# Fitting a nanobody to an E. coli DUF2635 protein

The site on this DUF2635 domain-containing protein from Escherichia coli poses a mixed chemical problem. Aliphatic side chains on a strand lie alongside the polar end of a helix and a lysine-rich tail, so a binder must cover greasy surface while accommodating charges and exposed backbone.

Target sequence: MNKMKVKAAPGMKFPMEDNARKYITTEAVIVENTAYYRRAVQDGDLILVAEEPETAEQDTGPEKTKAKKEKQVGSNE

Starting nanobody: QVQLQESGGGLVQAGGSLRLSCAVSGIDFSLSELYWYRQAPGKQRELVAIIYPNGRTDYADSAKGRFTISRDNTKNTVYLQMDNLKPEDTAVYYCNALSPSGDYWGQGTQVTVSS

Every structure and outcome here is a model's prediction, plausible but untested by experiment. Numbering runs sequentially along each chain, without an antibody scheme. Each mutant is compared with the working design, the best one so far.

## 1. Isoleucine in place of Asp103

The nanobody's Asp103, in CDR3, grazes the target's Ala50 and Lys64. The model predicts impaired binding with isoleucine and finds no reliable pose. Losing a negative charge near lysine may be the cost.

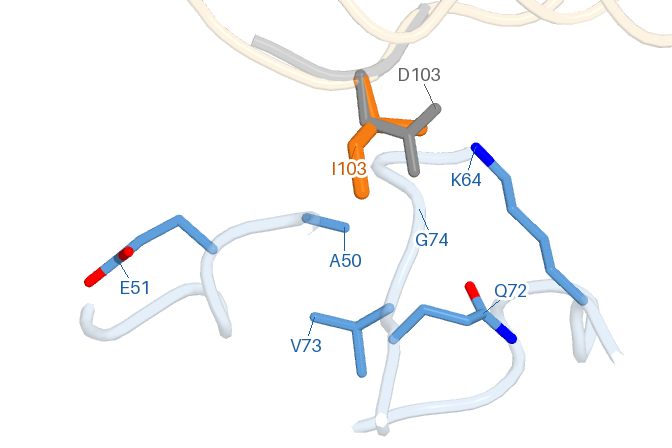
Isoleucine in place of Asp103, overlaid on the earlier pose near Ala50 and Lys64, with the old side chain gray, the new orange and target residues blue. Each close-up shows one of several predicted models, with close polar atoms joined by dashes; the discussion ignores those that don't recur across predictions.

## 2. Phenylalanine in place of Glu33

Glu33, in CDR1, hydrogen-bonds to the backbone of target Leu48 and forms a salt bridge with Lys68. This edit is expected to hurt binding, and the placement becomes uncertain. A phenyl ring can supply neither polar interaction.

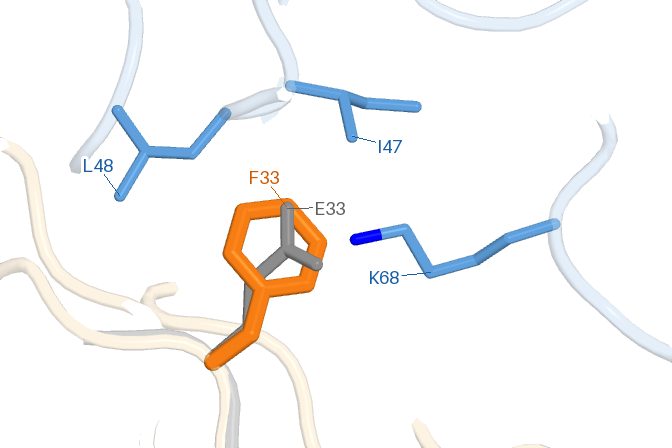
Phenylalanine in place of Glu33, overlaid near target Ile47, Leu48 and Lys68.

## 3. Aspartate in place of Tyr52

Tyr52, in CDR2, just brushes target Ile47. The computed outcome is a loss, with no convincing complex. A short, charged side chain is probably a poor neighbor for isoleucine.

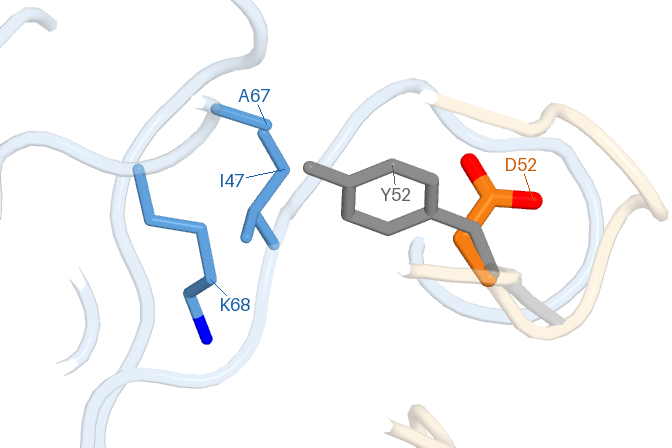
Aspartate in place of Tyr52, overlaid near target Ile47 and Lys68.

## 4. Histidine in place of Asp103

Asp103 still sits at the fringe of target Ala50 and Lys64. In the model, histidine looks like a step backward and leaves the docking unresolved. Polarity alone apparently cannot replace the carboxylate.

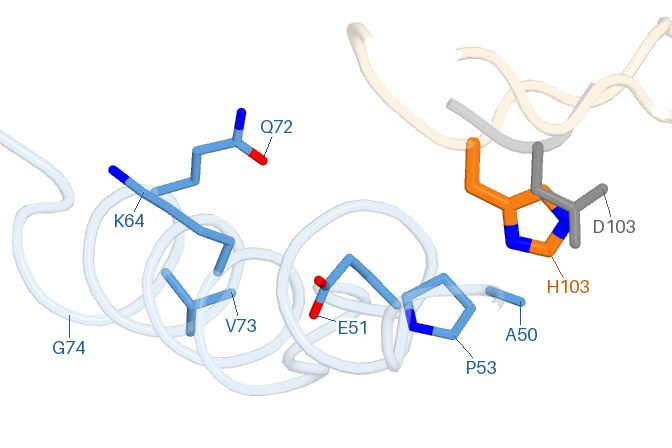
Histidine in place of Asp103, near target Ala50 and Lys64.

## 5. Serine in place of Pro53

Pro53, in CDR2, rests against Val41 on the target's helix. According to the prediction, serine makes the binder worse at holding the target, and no clear pose emerges. It likely gives up both nonpolar contact and loop rigidity.

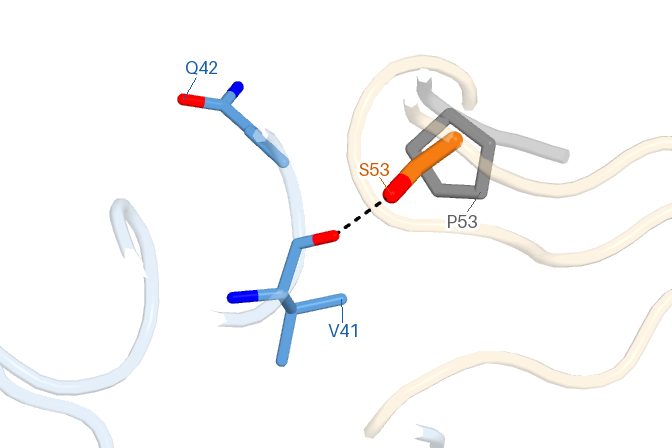
Serine in place of Pro53, near target Val41 and Gln42.

## 6. Arginine in place of Pro53

This edit puts a long, charged side chain where proline meets target Val41. Modelled binding is impaired, without a trustworthy orientation. As with serine, the compact, stiff ring seems to be missed.

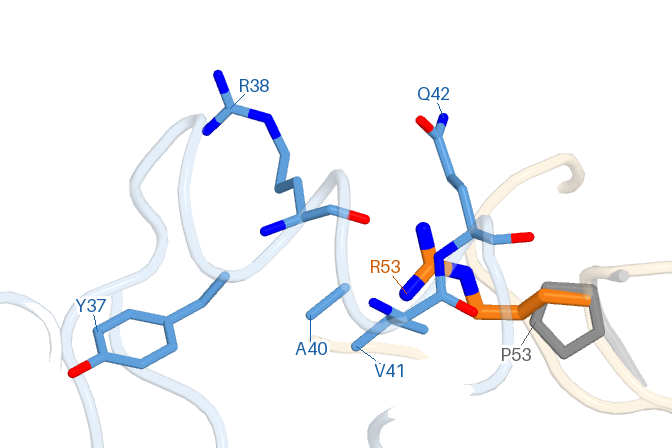
Arginine in place of Pro53, overlaid near target Arg38, Val41 and Gln42.

## 7. Glycine in place of Ser30

Ser30, in CDR1, makes only glancing contact with target Gln42. The edit is predicted to help binding. Glycine has no persistent target contact, and the nanobody shifts position. The contacts don't explain the gain, though added backbone freedom might. Gly30 joins the working design.

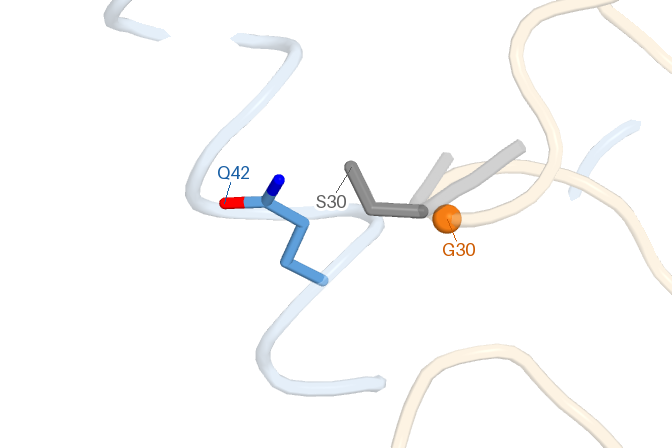
Glycine in place of Ser30, near target Gln42.

## 8. Tyrosine in place of Asp103

In the shifted pose, Asp103 forms a salt bridge with target Lys71. The computed outcome with tyrosine is a large loss, and the pose is no longer credible. Like isoleucine and histidine, it removes an acid that probably anchors the basic tail.

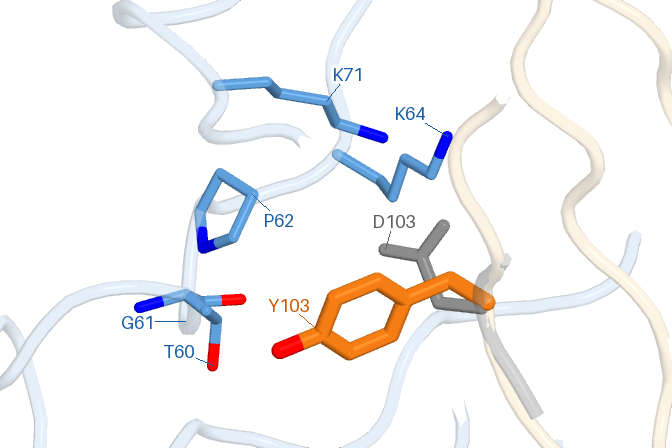
Tyrosine in place of Asp103, overlaid near target Lys64 and Lys71.

## 9. Isoleucine in place of Leu98

Leu98, in CDR3, lies against target Leu48, Val49 and Ala50. Its isomer looks like a big step backward in the model, which cannot settle on a complex. Branching nearer the backbone presumably spoils the fit despite similar hydrophobicity.

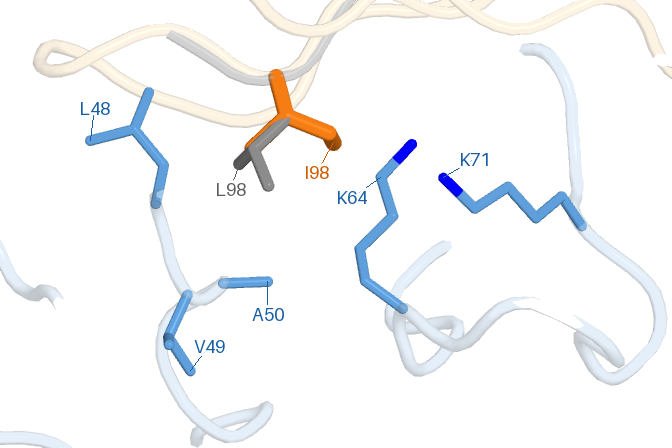
Isoleucine in place of Leu98, overlaid near target Leu48, Val49 and Ala50.

## 10. Isoleucine in place of Asp58

Asp58, in CDR2, has no consistent target contact at this stage. Isoleucine is predicted to make the binder worse at holding on, with its placement in doubt. No lost contact explains this, though the charge may matter near the target's lysines.

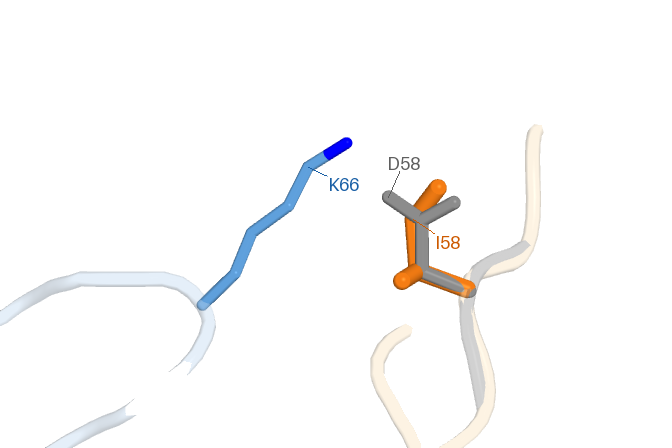
Isoleucine in place of Asp58, overlaid near target Lys66.

## 11. Tyrosine in place of Asn54

Asn54, in CDR2, nestles against target Asp43 and Gly44, where the helix ends. The model predicts severely impaired binding and offers no dependable arrangement. The ring may be too bulky for this turn.

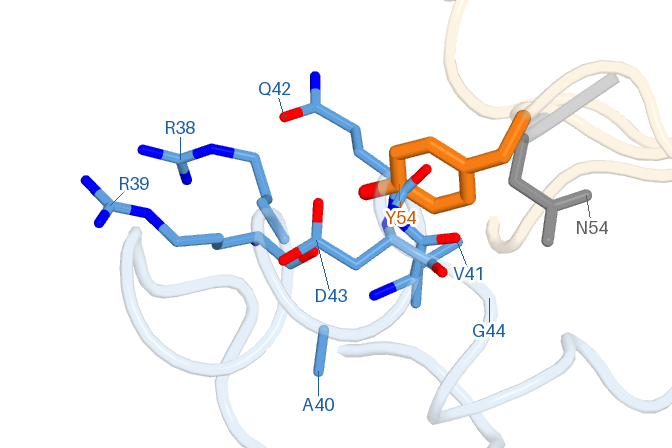
Tyrosine in place of Asn54, overlaid near target Asp43 and Gly44.

## 12. Arginine in place of Tyr52

Tyr52 now makes no lasting contact with the target. Arginine is expected to hurt binding badly, and the docking is ambiguous. Contacts give no explanation, but since aspartate also loses, the aromatic ring may support the binding surface.

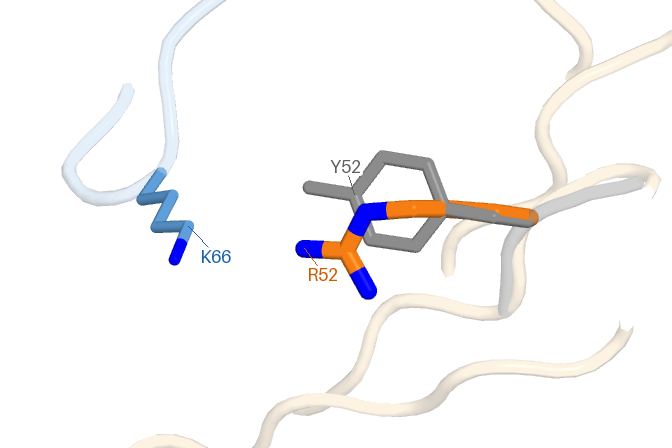
Arginine in place of Tyr52, overlaid near target Lys66.

## 13. Histidine in place of Asn54

Here a smaller ring than tyrosine's replaces the amide lying against target Asp43 and Gly44. The predicted outcome is a loss, milder than tyrosine's, again without a secure pose. Both results suggest limited room.

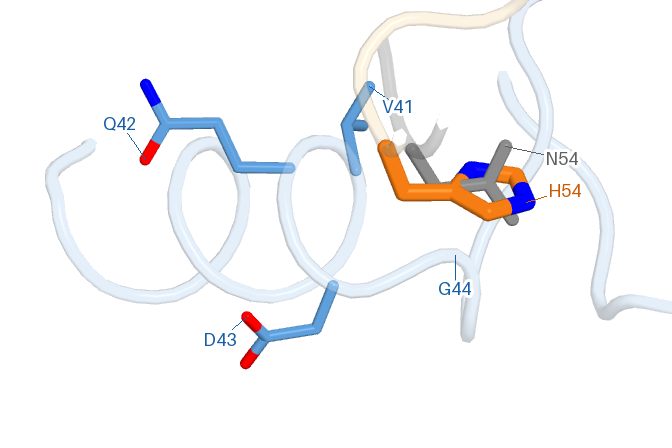
Histidine in place of Asn54, near target Asp43 and Gly44.

## 14. Lysine in place of Ser101

Ser101, in CDR3, has no regular partner on the target. Lysine looks like a major step backward in the model, with no well-defined complex. Contacts don't account for it, although extra positive charge could be unwelcome beside a lysine-rich partner.

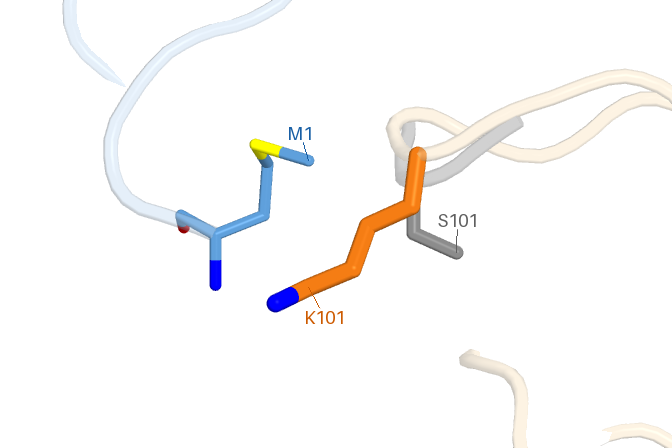
Lysine in place of Ser101, overlaid near target Met1.

## 15. Tyrosine in place of Leu98

This edit enlarges the side chain covering target Leu48, Val49 and Ala50. According to the prediction, the binder becomes far worse at holding the target and cannot be placed reliably. A broad ring probably fits poorly where leucine sits.

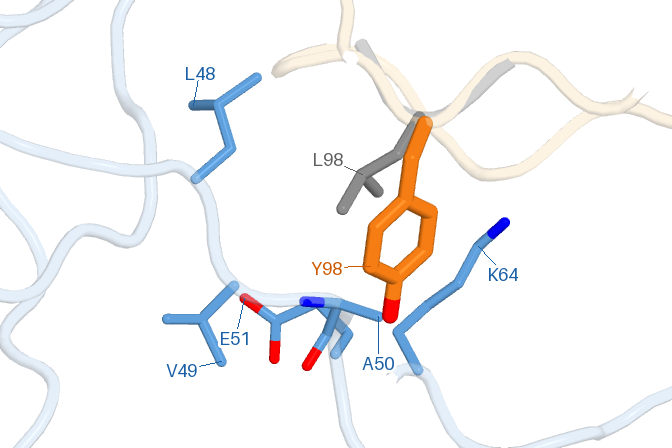
Tyrosine in place of Leu98, overlaid near target Leu48, Val49 and Ala50.

## 16. Tyrosine in place of Ser101

An aromatic side chain replaces the serine, which still lacks a stable target contact. The model predicts improved binding. Tyr101 packs against target Asn33, and the pose shifts. The binder's Glu33, Tyr52 and Pro53 gain packing on target Leu48, Ile47 and Gln42 respectively, while its Leu31 loses Val41. The ring plausibly adds reach without lysine's charge, and the reseating may contribute. Tyr101 is carried forward.

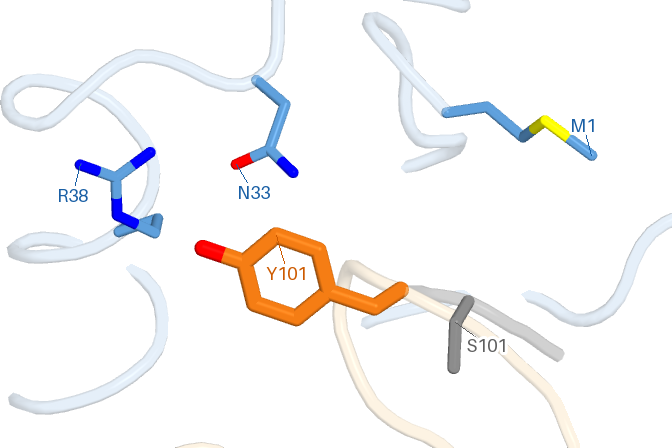
Tyrosine in place of Ser101, near target Met1, Asn33 and Arg38.

## 17. Glutamine in place of Glu33

The binder's Glu33 now packs against target Ile47 and Leu48 and hydrogen-bonds to the Leu48 backbone, without its original salt bridge. Glutamine is expected to help binding greatly. It keeps the same contacts while the pose shifts again, so the explanation is probably chemical: a neutral amide is cheaper to bury against a hydrophobic strand and can donate hydrogen bonds as well as accept them. Gln33 enters the working design.

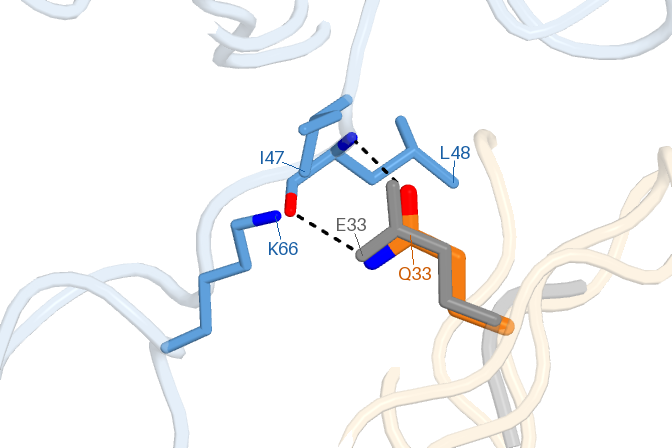
Glutamine in place of Glu33, near target Ile47, Leu48 and Lys66.

## 18. Valine in place of Gln33

Gln33 covers target Ile47 and Leu48 and holds the backbone hydrogen bond. The computed outcome with valine is a heavy loss, leaving the binding mode undetermined. Like phenylalanine, valine cannot make that bond, which likely matters more than added hydrophobicity.

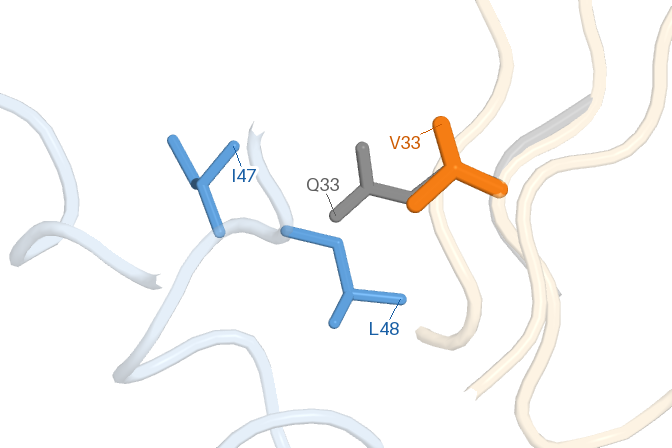
Valine in place of Gln33, overlaid near target Ile47 and Leu48.

## 19. Proline in place of Leu98

Leu98 continues to cover target Leu48, Val49 and Ala50. The proline mutant looks like a long step backward in the model, with no believable pose. Proline shortens the side chain and constrains the backbone, and all three replacements suggest that leucine's particular shape matters.

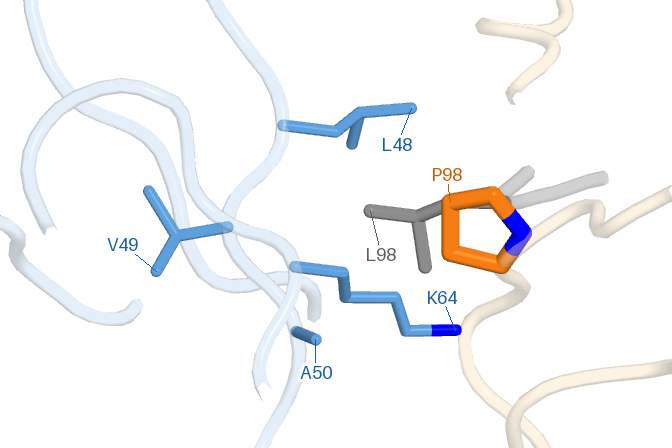
Proline in place of Leu98, overlaid near target Leu48, Val49 and Ala50.

## What this target wants from a binder

The best design is mutant 17, carrying Gly30, Gln33 and Tyr101. It is predicted to bind far better than the starting nanobody, with a confidently modelled interface.

Final sequence: QVQLQESGGGLVQAGGSLRLSCAVSGIDFGLSQLYWYRQAPGKQRELVAIIYPNGRTDYADSAKGRFTISRDNTKNTVYLQMDNLKPEDTAVYYCNALSPYGDYWGQGTQVTVSS

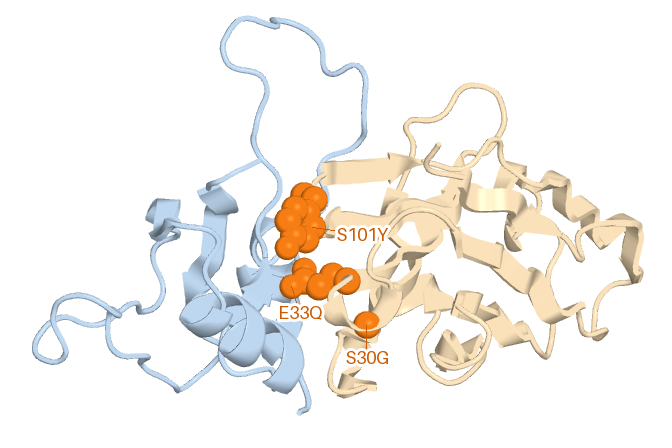
The final complex, target pale blue and binder pale orange, with the side chains that differ from the start as orange spheres.

Along the target's strand, the predictions favor a neutral amide at binder position 33 to bond with the Leu48 backbone, leucine at 98 over Leu48 to Ala50, and tyrosine at 52 against Ile47. The binder's Pro100, never edited, adds packing on Met4 and Leu48.

At the helix, they favor compact side chains: Pro53 against target Val41 and Gln42, and Asn54, which hydrogen-bonds to the Asp43 backbone. Nearby, the binder's Leu31 covers Arg38 and Gln42, and glycine is preferred to serine at 30. At the edge, Tyr101 reaches target Asn33.

Facing the tail, they favor acids, with the binder's Asp58 and Asp103 finally pairing with Lys66 and Lys64 respectively. Its unedited Tyr35, Tyr37, Asn96 and Trp105 also engage the stretch from target Pro62 to Lys64.

The predictions argue against removing those acids, reshaping Leu98, replacing Pro53, putting rings at 54 or charge at 52, adding lysine at 101, or making position 33 purely hydrophobic.